User: A tyrosine sits in a loop between helices of my target, mitochondrial Cx9C motif-containing protein 4 from Agaricomycetes. How does this nanobody meet it?

Target: MPSKPACQAEACDLQSCLNKHAYQPEKCDTVLRQLYECCDKFHTETSGSGESSACPQHSVVQRWLRNHPKGGA

Starting binder: QVQLVESGGGLVQAGDSLRLSCAASGLTLSDYIVGWFRQAPGREREFVASIFWSIGLTYGTDSVKGRFAISRDNAKNTMYLQMNSLKPEDTAVYYCAAVRVLSGYGTETYWGQGTQVTVSS

Here is the predicted structure of the unmutated complex.
């Protein structure tokens, strides 16, 4: 797979998981989180000025992560 | 409020082409992974092709590679499946489906009602 936009590899993994599981997203939680974590790192490293077609806006990424804490906090 | 509406199915002969459409209303598909599935009588629903809308990354299952092509039209909020060189084994109800993945909210999956494709020999 080409890896041109930031986080495209993680997006590809999510697409593959969903295709495999007949679009049952609850079976793809791990890869979905991996995409959002990649996007958060990307936006942080680019100080919010970078864009990737694989990533929503930084505020959207932060909202998702806030609402889906790892470890059940 | 989200609706997916398939169209373009029909009865054709082996070797013919058809183009299916999946029009979305009540949303833009840019937050979604969108795909086609098909189900023949007595069989499990199977994956055909998908597109990650914002990226444009497409994938098609091996049995349709080289014959089917998925595409998008952002202006019309519509996904297409161009089906060439149709075979009787392609006979099925074709469903479009969309999973919201980039909205920042929970994931949701929507399914269309399906469109029948029948390929006679």
């Amino acid at each position: 797979m080409p890896s041109k936009p930031a986080c495209q590899a993680e997006a590809c993994d999510l697409q593959s998981c969903l295709n495999k599981h007949a679009y049952q997203p609850e079976k793809c939680d791990t890869v979905l989180r991996q995409l959002y974590e990649c996007c958060d790192k990307f936006h942080t490293e680019t100080s919010g000025s970078g864009e990737s077609s694989a990533c929503p806006q930084h505020s959207v990424v932060q909202r998702w992560l806030r609402n889906h804490p790892k470890g059940g906090a | 409020q989200v609706q997916l509406v398939e169209s373009g199915g029909g009865l054709v002969q082996a070797g013919d082409s058809l183009r299916l459409s999946c029009a979305a209303s009540g949303l833009t598909l840019s937050d979604y992974i969108v795909g086609w599935f098909r189900q023949a009588p007595g069989r499990e629903r199977e994956f055909v092709a998908s597109i990650f809308w914002s990226i444009g990354l497409t994938y098609g299952t091996d049995s349709v590679k080289g014959r089917f092509a998925i595409s998008r039209d952002n202006a019309k909020n519509t996904m297409y499946l161009q089906m060439n060189s149709l075979k009787p084994e392609d006979t099925a109800v074709y469903y479009c489906a969309a999973v919201r993945v980039l909205s920042g909210y929970g994931t949701e999956t929507y399914w269309g009602q399906g469109t029948q494709v029948t390929v006679s020999s």

Advisor: Numbering each chain sequentially, that is target Y23, which lies against binder F37, A97 and V99. All structures and binding effects here are computed, not measured.

User: Can S54A+L102R be regarded as beneficial? Binder S54, in CDR2, hydrogen-bonds to the target's S53 backbone, and L102, in CDR3, rests on target A54 and P56.

Advisor: No, it is predicted to be detrimental. Arginine bonds to the backbone of target S53 and C55, but alanine loses serine's bond, and binder S103 and G104 lose their original bonds. The gains apparently fall short, so the start remains the working design.

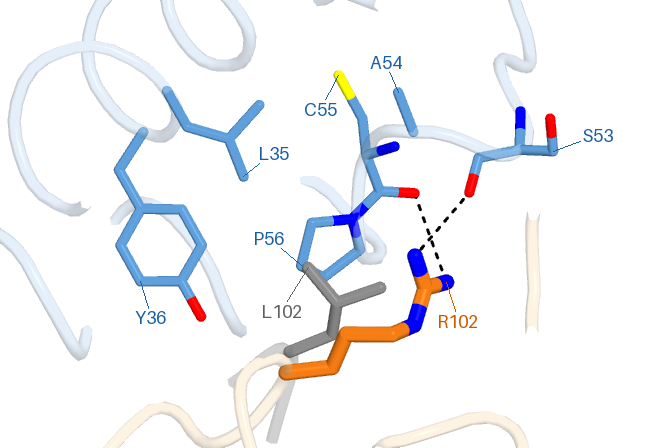
L102R near target S53, C55 and P56, with the old side chain gray, the new one orange and target residues blue. Each close-up shows one of several predicted models, with close polar atoms joined by dashes; only those that persist from model to model count as bonds in the text.

User: Does S50Y+I55F+Y105R reduce affinity? Binder S50 hydrogen-bonds to target Q15 and N19, I55 meets target S53 and A54, and Y105 lies against target R63.

Advisor: Yes, predicted affinity falls sharply, and no reliable binding geometry emerges. Tyrosine may crowd serine's polar niche, and arginine may repel target R63.

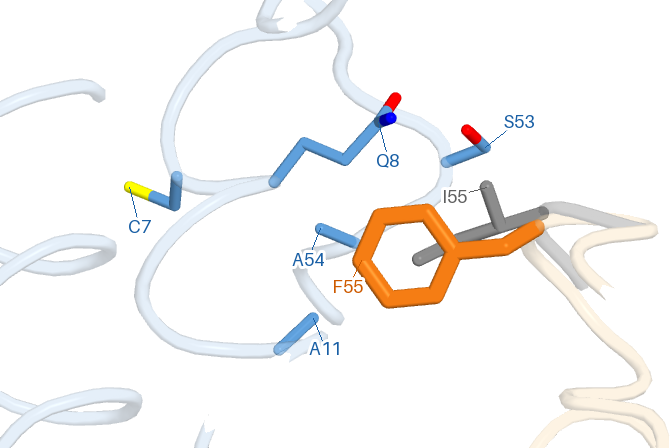
I55F laid onto the earlier pose, near target Q8, S53 and A54.

User: True or false: I33N+S54R+L102R would cost binding. I33, in CDR1, touches target L14 and Q15, while the other two face the target's S53 to P56 loop.

Advisor: True, much of the predicted binding is lost. The binder cannot be placed with confidence, so contacts offer no explanation.

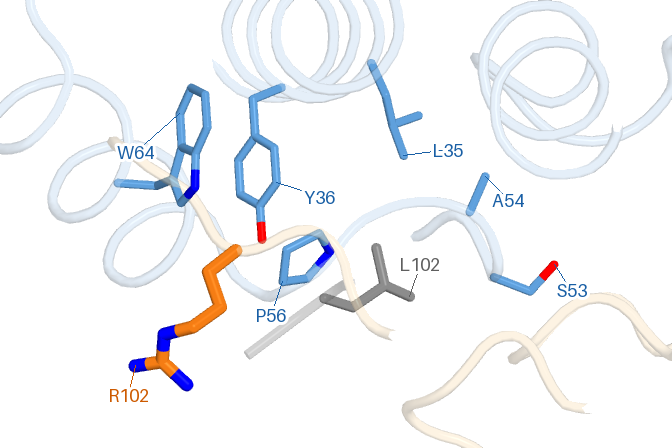
L102R laid onto the earlier pose, near target S53, A54 and P56.

User: Is I33H+G104D+T107V beneficial? Besides I33's contact with target L14 and Q15, binder G104's backbone bonds to target Y36, and T107 touches target P25.

Advisor: No, it is predicted to be very detrimental, with no trustworthy pose. Histidine may fit poorly beside the leucine, but no swap can be singled out.

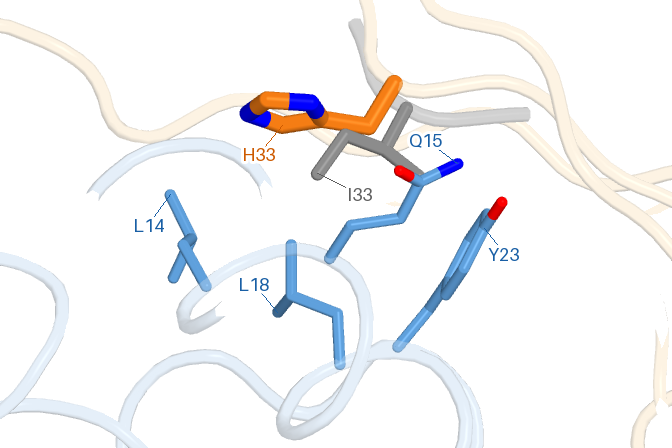
I33H near target L14, Q15 and L18.

User: Does T28I+S54A+G104P reduce affinity? Binder T28 has no consistent partner, S54 bonds to target S53, and G104 to target Y36.

Advisor: Yes, predicted affinity drops. Proline reaches target V60 but has no backbone NH to donate. Binder S103 shifts its bond from target R63 to Y36, and Y105 leaves R63. Releasing that arginine and losing serine 54's bond may explain it.

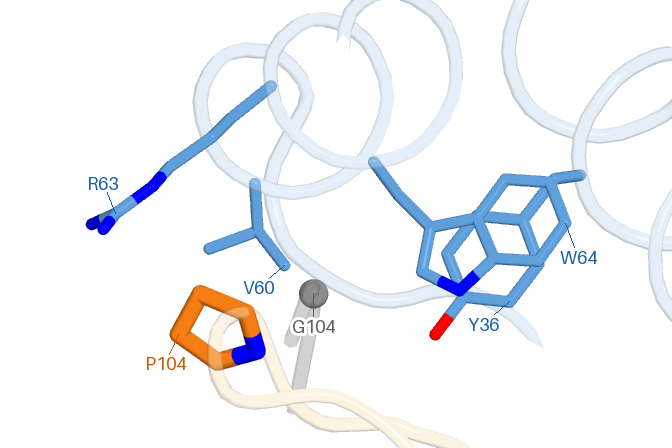
G104P near target Y36, V60 and R63.

User: True or false: S54H+L102I+S103W would cost binding. The old residues meet target S53, A54 with P56, and R63, respectively.

Advisor: True, the predicted loss is large. Histidine finds no steady partner, isoleucine moves to target L32 and Y36, and tryptophan takes over target P56. The bulky ring seems to displace CDR3, which loses G104's bond to target Y36.

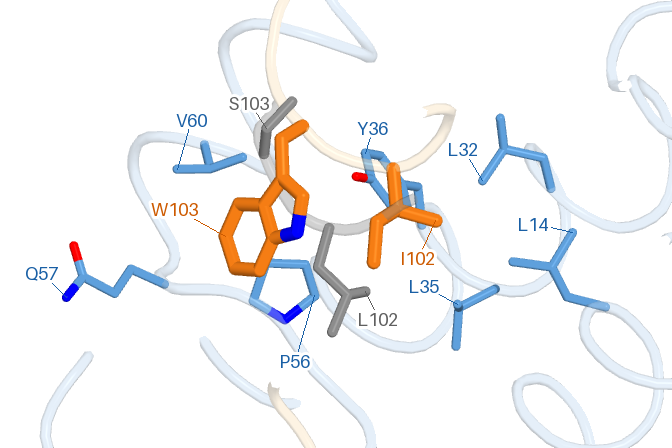
L102I+S103W near target L32, Y36 and P56.

User: Can G104A+Y105D be regarded as beneficial? The glycine bonds to target Y36, and the tyrosine lies against target R63.

Advisor: Yes, it is predicted to be beneficial and becomes the working design. Alanine nestles against target R63 and W64, aspartate forms a salt bridge with R63, and binder S103 takes over the bond to target Y36. Both added nonpolar contact and charge pairing could contribute.

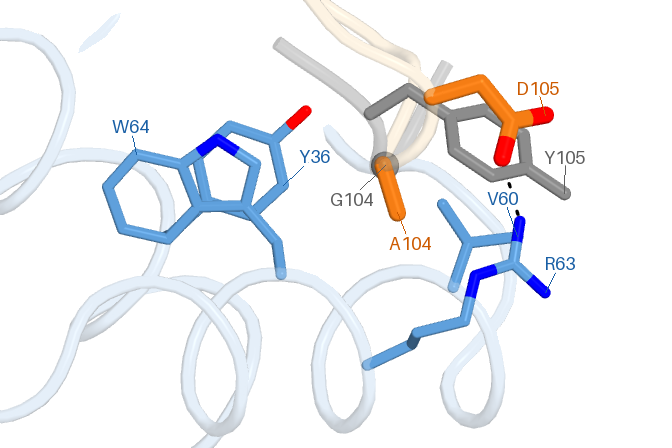
G104A+Y105D near target Y36, R63 and W64.

User: Does F52L+S54A+L102I reduce its affinity? Binder F52 covers target A11 and Q15, S54 bonds to target S53, and L102 touches target P56.

Advisor: Yes, greatly, in the predictions. Isoleucine keeps its contact with P56, but leucine and alanine only graze their partners, and the salt bridge disappears. Leucine probably cannot cover the helix as a flat ring does.

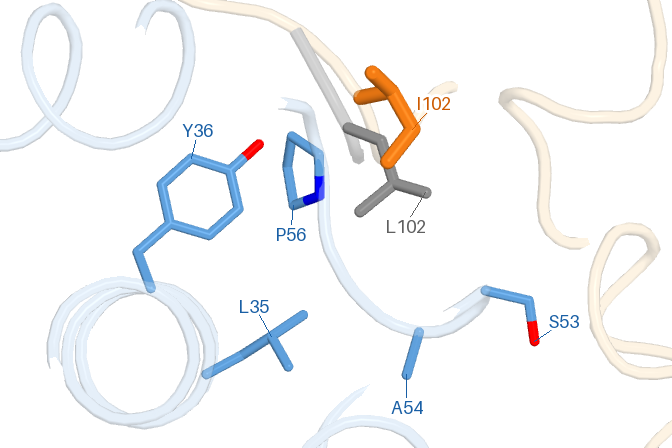
L102I near target Y36, A54 and P56.

User: True or false: S54P+A97Y+L102Y would cost binding. Binder A97 sits against target Y23, while S54 and L102 meet target S53 and P56.

Advisor: True, predicted binding falls steeply. Tyrosine 102 bonds to the target loop's backbone, but proline loses serine's bond. Tyrosine 97 lands on target A22, while binder G35 and V99 lose hold of target Y23. That suggests the larger residue pushes Y23 out of its seat.

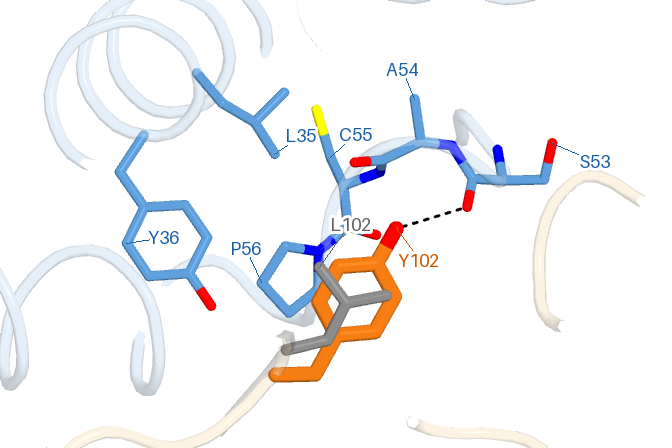
L102Y near target S53, A54, C55 and P56.

User: Is S50R+I51E beneficial? Binder S50 bonds to target Q15 and N19, and I51 only brushes Q15.

Advisor: No, it is predicted to be highly detrimental, leaving the pose uncertain. Arginine may be too long for serine's niche, and glutamate may put a charge into the nanobody's core.

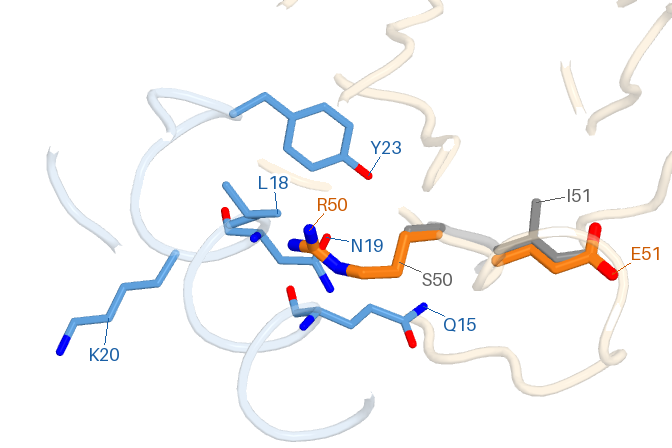
S50R+I51E laid onto the earlier pose, near target Q15, N19 and Y23.

User: Does V34M+Y59K+D105Y reduce affinity? Binder V34 grazes target Y23, Y59 grazes target Q15 and N19, and D105 pairs with target R63.

Advisor: No, it raises predicted affinity, and this becomes the working design. Methionine's backbone bonds to target Y23. Lysine lies along target C12 and Q15 and hydrogen-bonds to S16, its long, polar-tipped chain plausibly suiting that helix. The restored tyrosine both touches and bonds to target R63, so the salt bridge appears dispensable. The three share the credit.

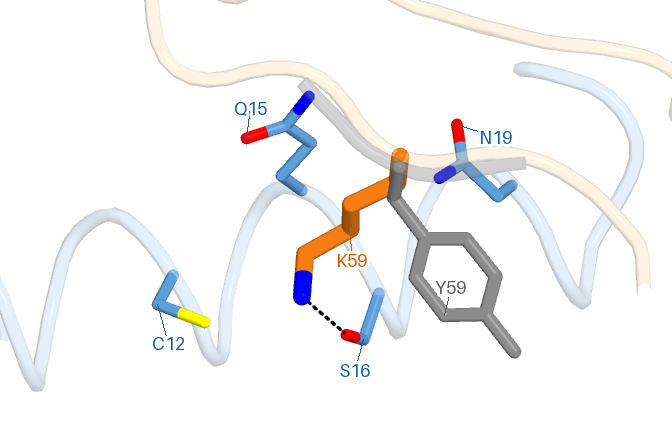
Y59K near target C12, Q15 and S16.

User: True or false: F52L+S54A+T107S would cost binding. The old residues meet target A11 with Q15, S53, and P25, respectively.

Advisor: True, a large loss is predicted. Serine 107 still touches target P25, but leucine loses target Q15, alanine cannot make the S53 bond, and binder Y105 no longer rests on target R63. A looser CDR2 is a likely cause.

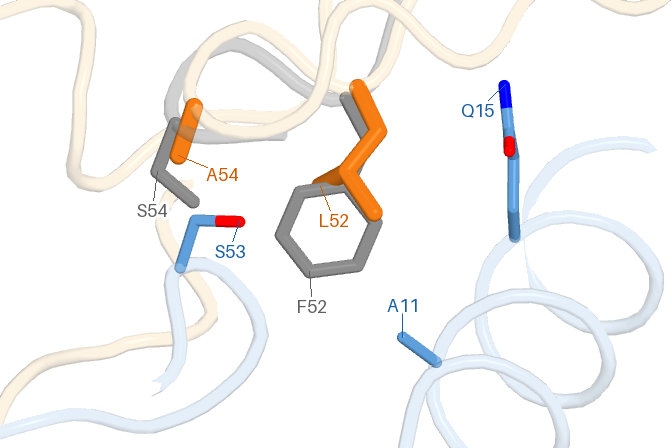
F52L+S54A near target A11, Q15 and S53.

User: Can I55Q+L57R+S103I be regarded as beneficial? Binder I55 touches target S53 and A54, L57 touches target C12 and Q15, and S103's backbone bonds to target Y36.

Advisor: No, it is predicted to be strongly detrimental. Those contacts survive, and both glutamine and arginine add bonds to target Q8, so the contacts do not explain the drop.

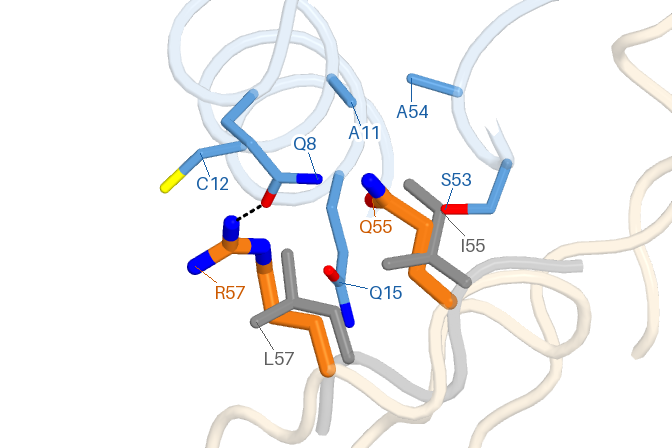
I55Q+L57R near target Q8, C12, Q15 and A54.

User: Does F52L+S54A+L102I reduce affinity in the current working design? The old residues still meet target A11 with Q15, S53, and P56.

Advisor: Yes, predicted affinity again falls sharply. Isoleucine holds target P56 while both CDR2 positions nearly lose contact. There is no salt bridge to lose this time, which strengthens the suspicion on CDR2.

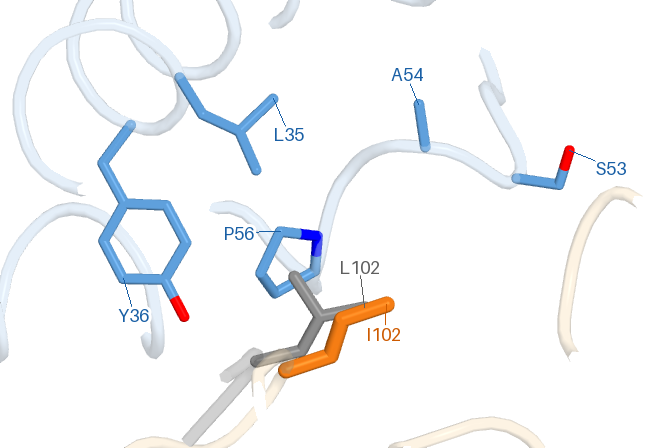
L102I near target L35, Y36 and P56.

User: True or false: S50A+F52I+I55T would cost binding. Binder S50 bonds to target Q15 and N19, F52 covers target A11 and Q15, and I55 meets target S53 and A54.

Advisor: True, the predicted loss is severe, with no dependable pose. Removing a hydroxyl, a ring and some nonpolar surface together probably leaves CDR2 too little grip.

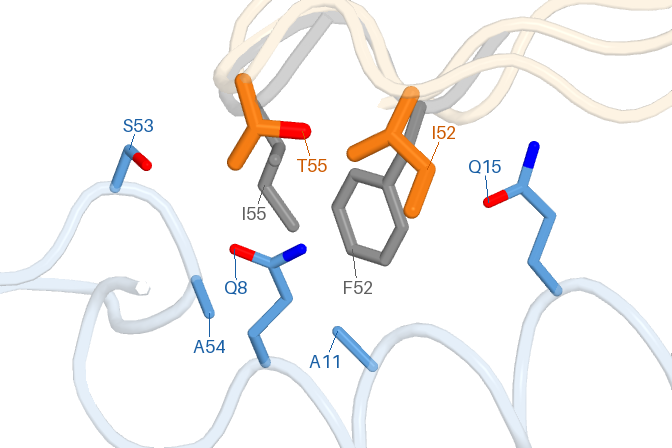
F52I+I55T laid onto the earlier pose, near target A11, Q15 and A54.

User: Is G35I+S103M beneficial? Binder G35 is only just in reach of target Y23, and S103's backbone bonds to target Y36.

Advisor: No, it is predicted to be very detrimental. Methionine keeps the Y36 bond. Isoleucine meets target Y23, which now contacts binder F47 and S50, breaking the bonds from binder M34 to Y23 and binder S50 to target N19. Glycine probably leaves room that the tyrosine needs.

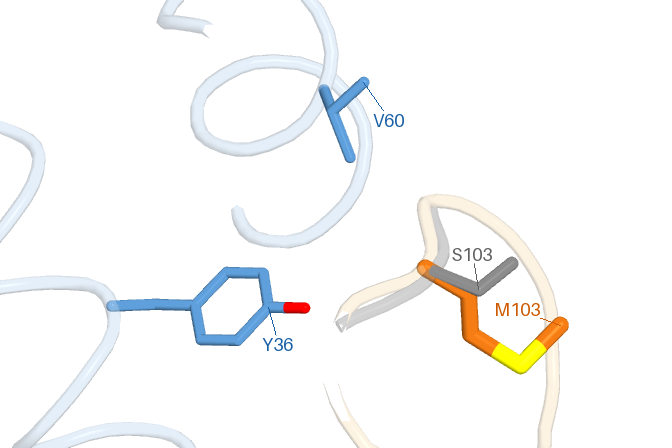
S103M near target Y36 and V60.

User: Does G35P+F52L+I55L reduce affinity? Binder G35 borders target Y23, F52 covers target A11 and Q15, and I55 touches target S53 and A54.

Advisor: Yes, predicted affinity drops far, and no convincing pose forms. Proline may distort the strand beside target Y23, compounding the loss of the ring at binder position 52.

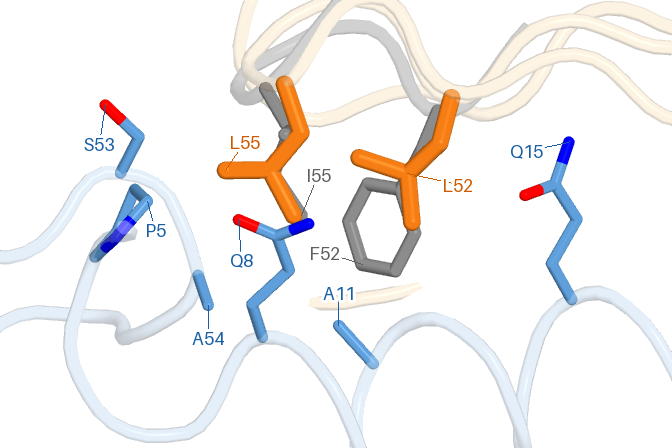
F52L+I55L laid onto the earlier pose, near target A11, Q15 and A54.

User: True or false: S54D+V101S would cost binding. Binder S54 bonds to target S53, while V101 touches target L14 and bonds through its backbone to target Y36.

Advisor: True, much predicted binding is lost. Aspartate fails to keep the S53 bond, perhaps because it cannot donate a hydrogen. Serine 101 keeps the backbone bond but loses target L14, likely uncovering a nonpolar patch.

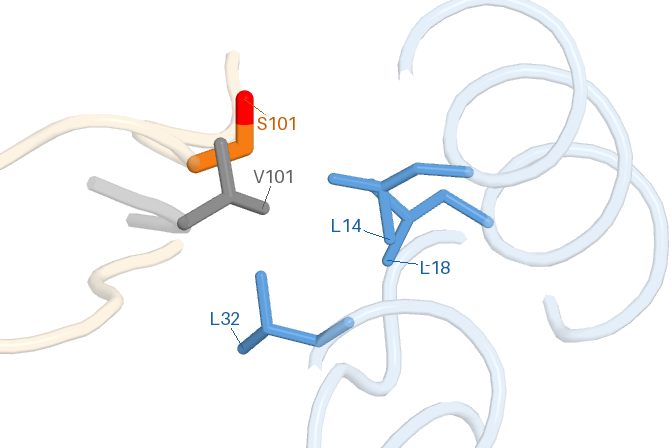
V101S near target L14, L18 and L32.

User: Can F52L+I55S+V101I be regarded as beneficial? The old residues touch target A11 with Q15, S53 with A54, and L14, respectively.

Advisor: No, it is predicted to be markedly detrimental. Isoleucine preserves valine's contacts, but leucine and serine scarcely reach the target, and binder M34 loses its bond to target Y23. Smaller CDR2 side chains again seem the likelier cause.

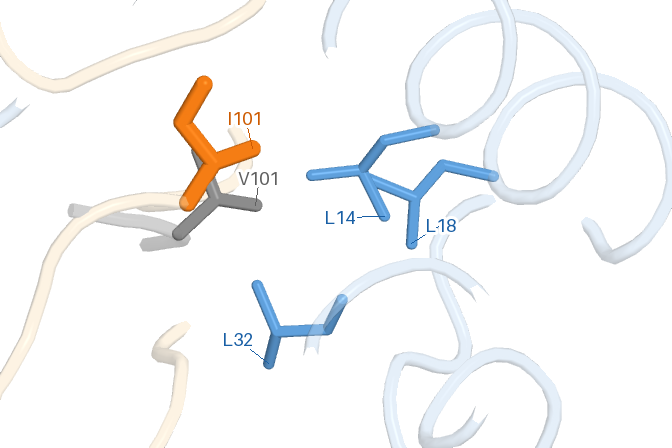
V101I near target L14, L18 and L32.

User: Which design comes out best?

Advisor: The working design, carrying V34M+Y59K+G104A, with position 105 back to tyrosine. It is predicted to bind better than the start, with a confidently modelled interface.

Its sequence: QVQLVESGGGLVQAGDSLRLSCAASGLTLSDYIMGWFRQAPGREREFVASIFWSIGLTKGTDSVKGRFAISRDNAKNTMYLQMNSLKPEDTAVYYCAAVRVLSAYGTETYWGQGTQVTVSS

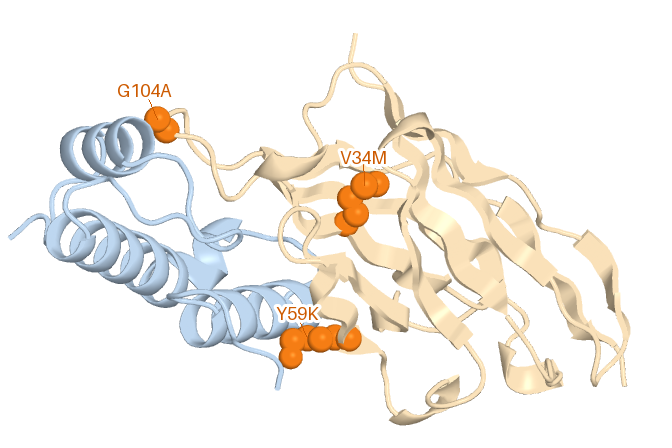
The whole final complex, with the target pale blue, the binder pale orange and side chains differing from the start as orange spheres.

User: What does this target want from a binder?

Advisor: The predictions favor a seat for target Y23, lined by binder F37 and V99, with small residues at 35 and 97. Along the target helix from A11 to N19, they favor a hydroxyl at binder 50, an aromatic ring at 52, nonpolar residues at 33, 57 and 101, and lysine at 59. The target's S53 to P56 loop suits serine at binder 54 and aliphatic residues at 55 and 102. Near target Y36 and R63, they favor a backbone bond from binder 103, alanine at 104, and tyrosine or aspartate at 105.

They disfavor crowding Y23, shrinking the ring at 52, replacing either CDR2 contact serine, and trading nonpolar side chains for polar ones just to add hydrogen bonds. Every variant combines swaps, so each single-position preference remains an inference.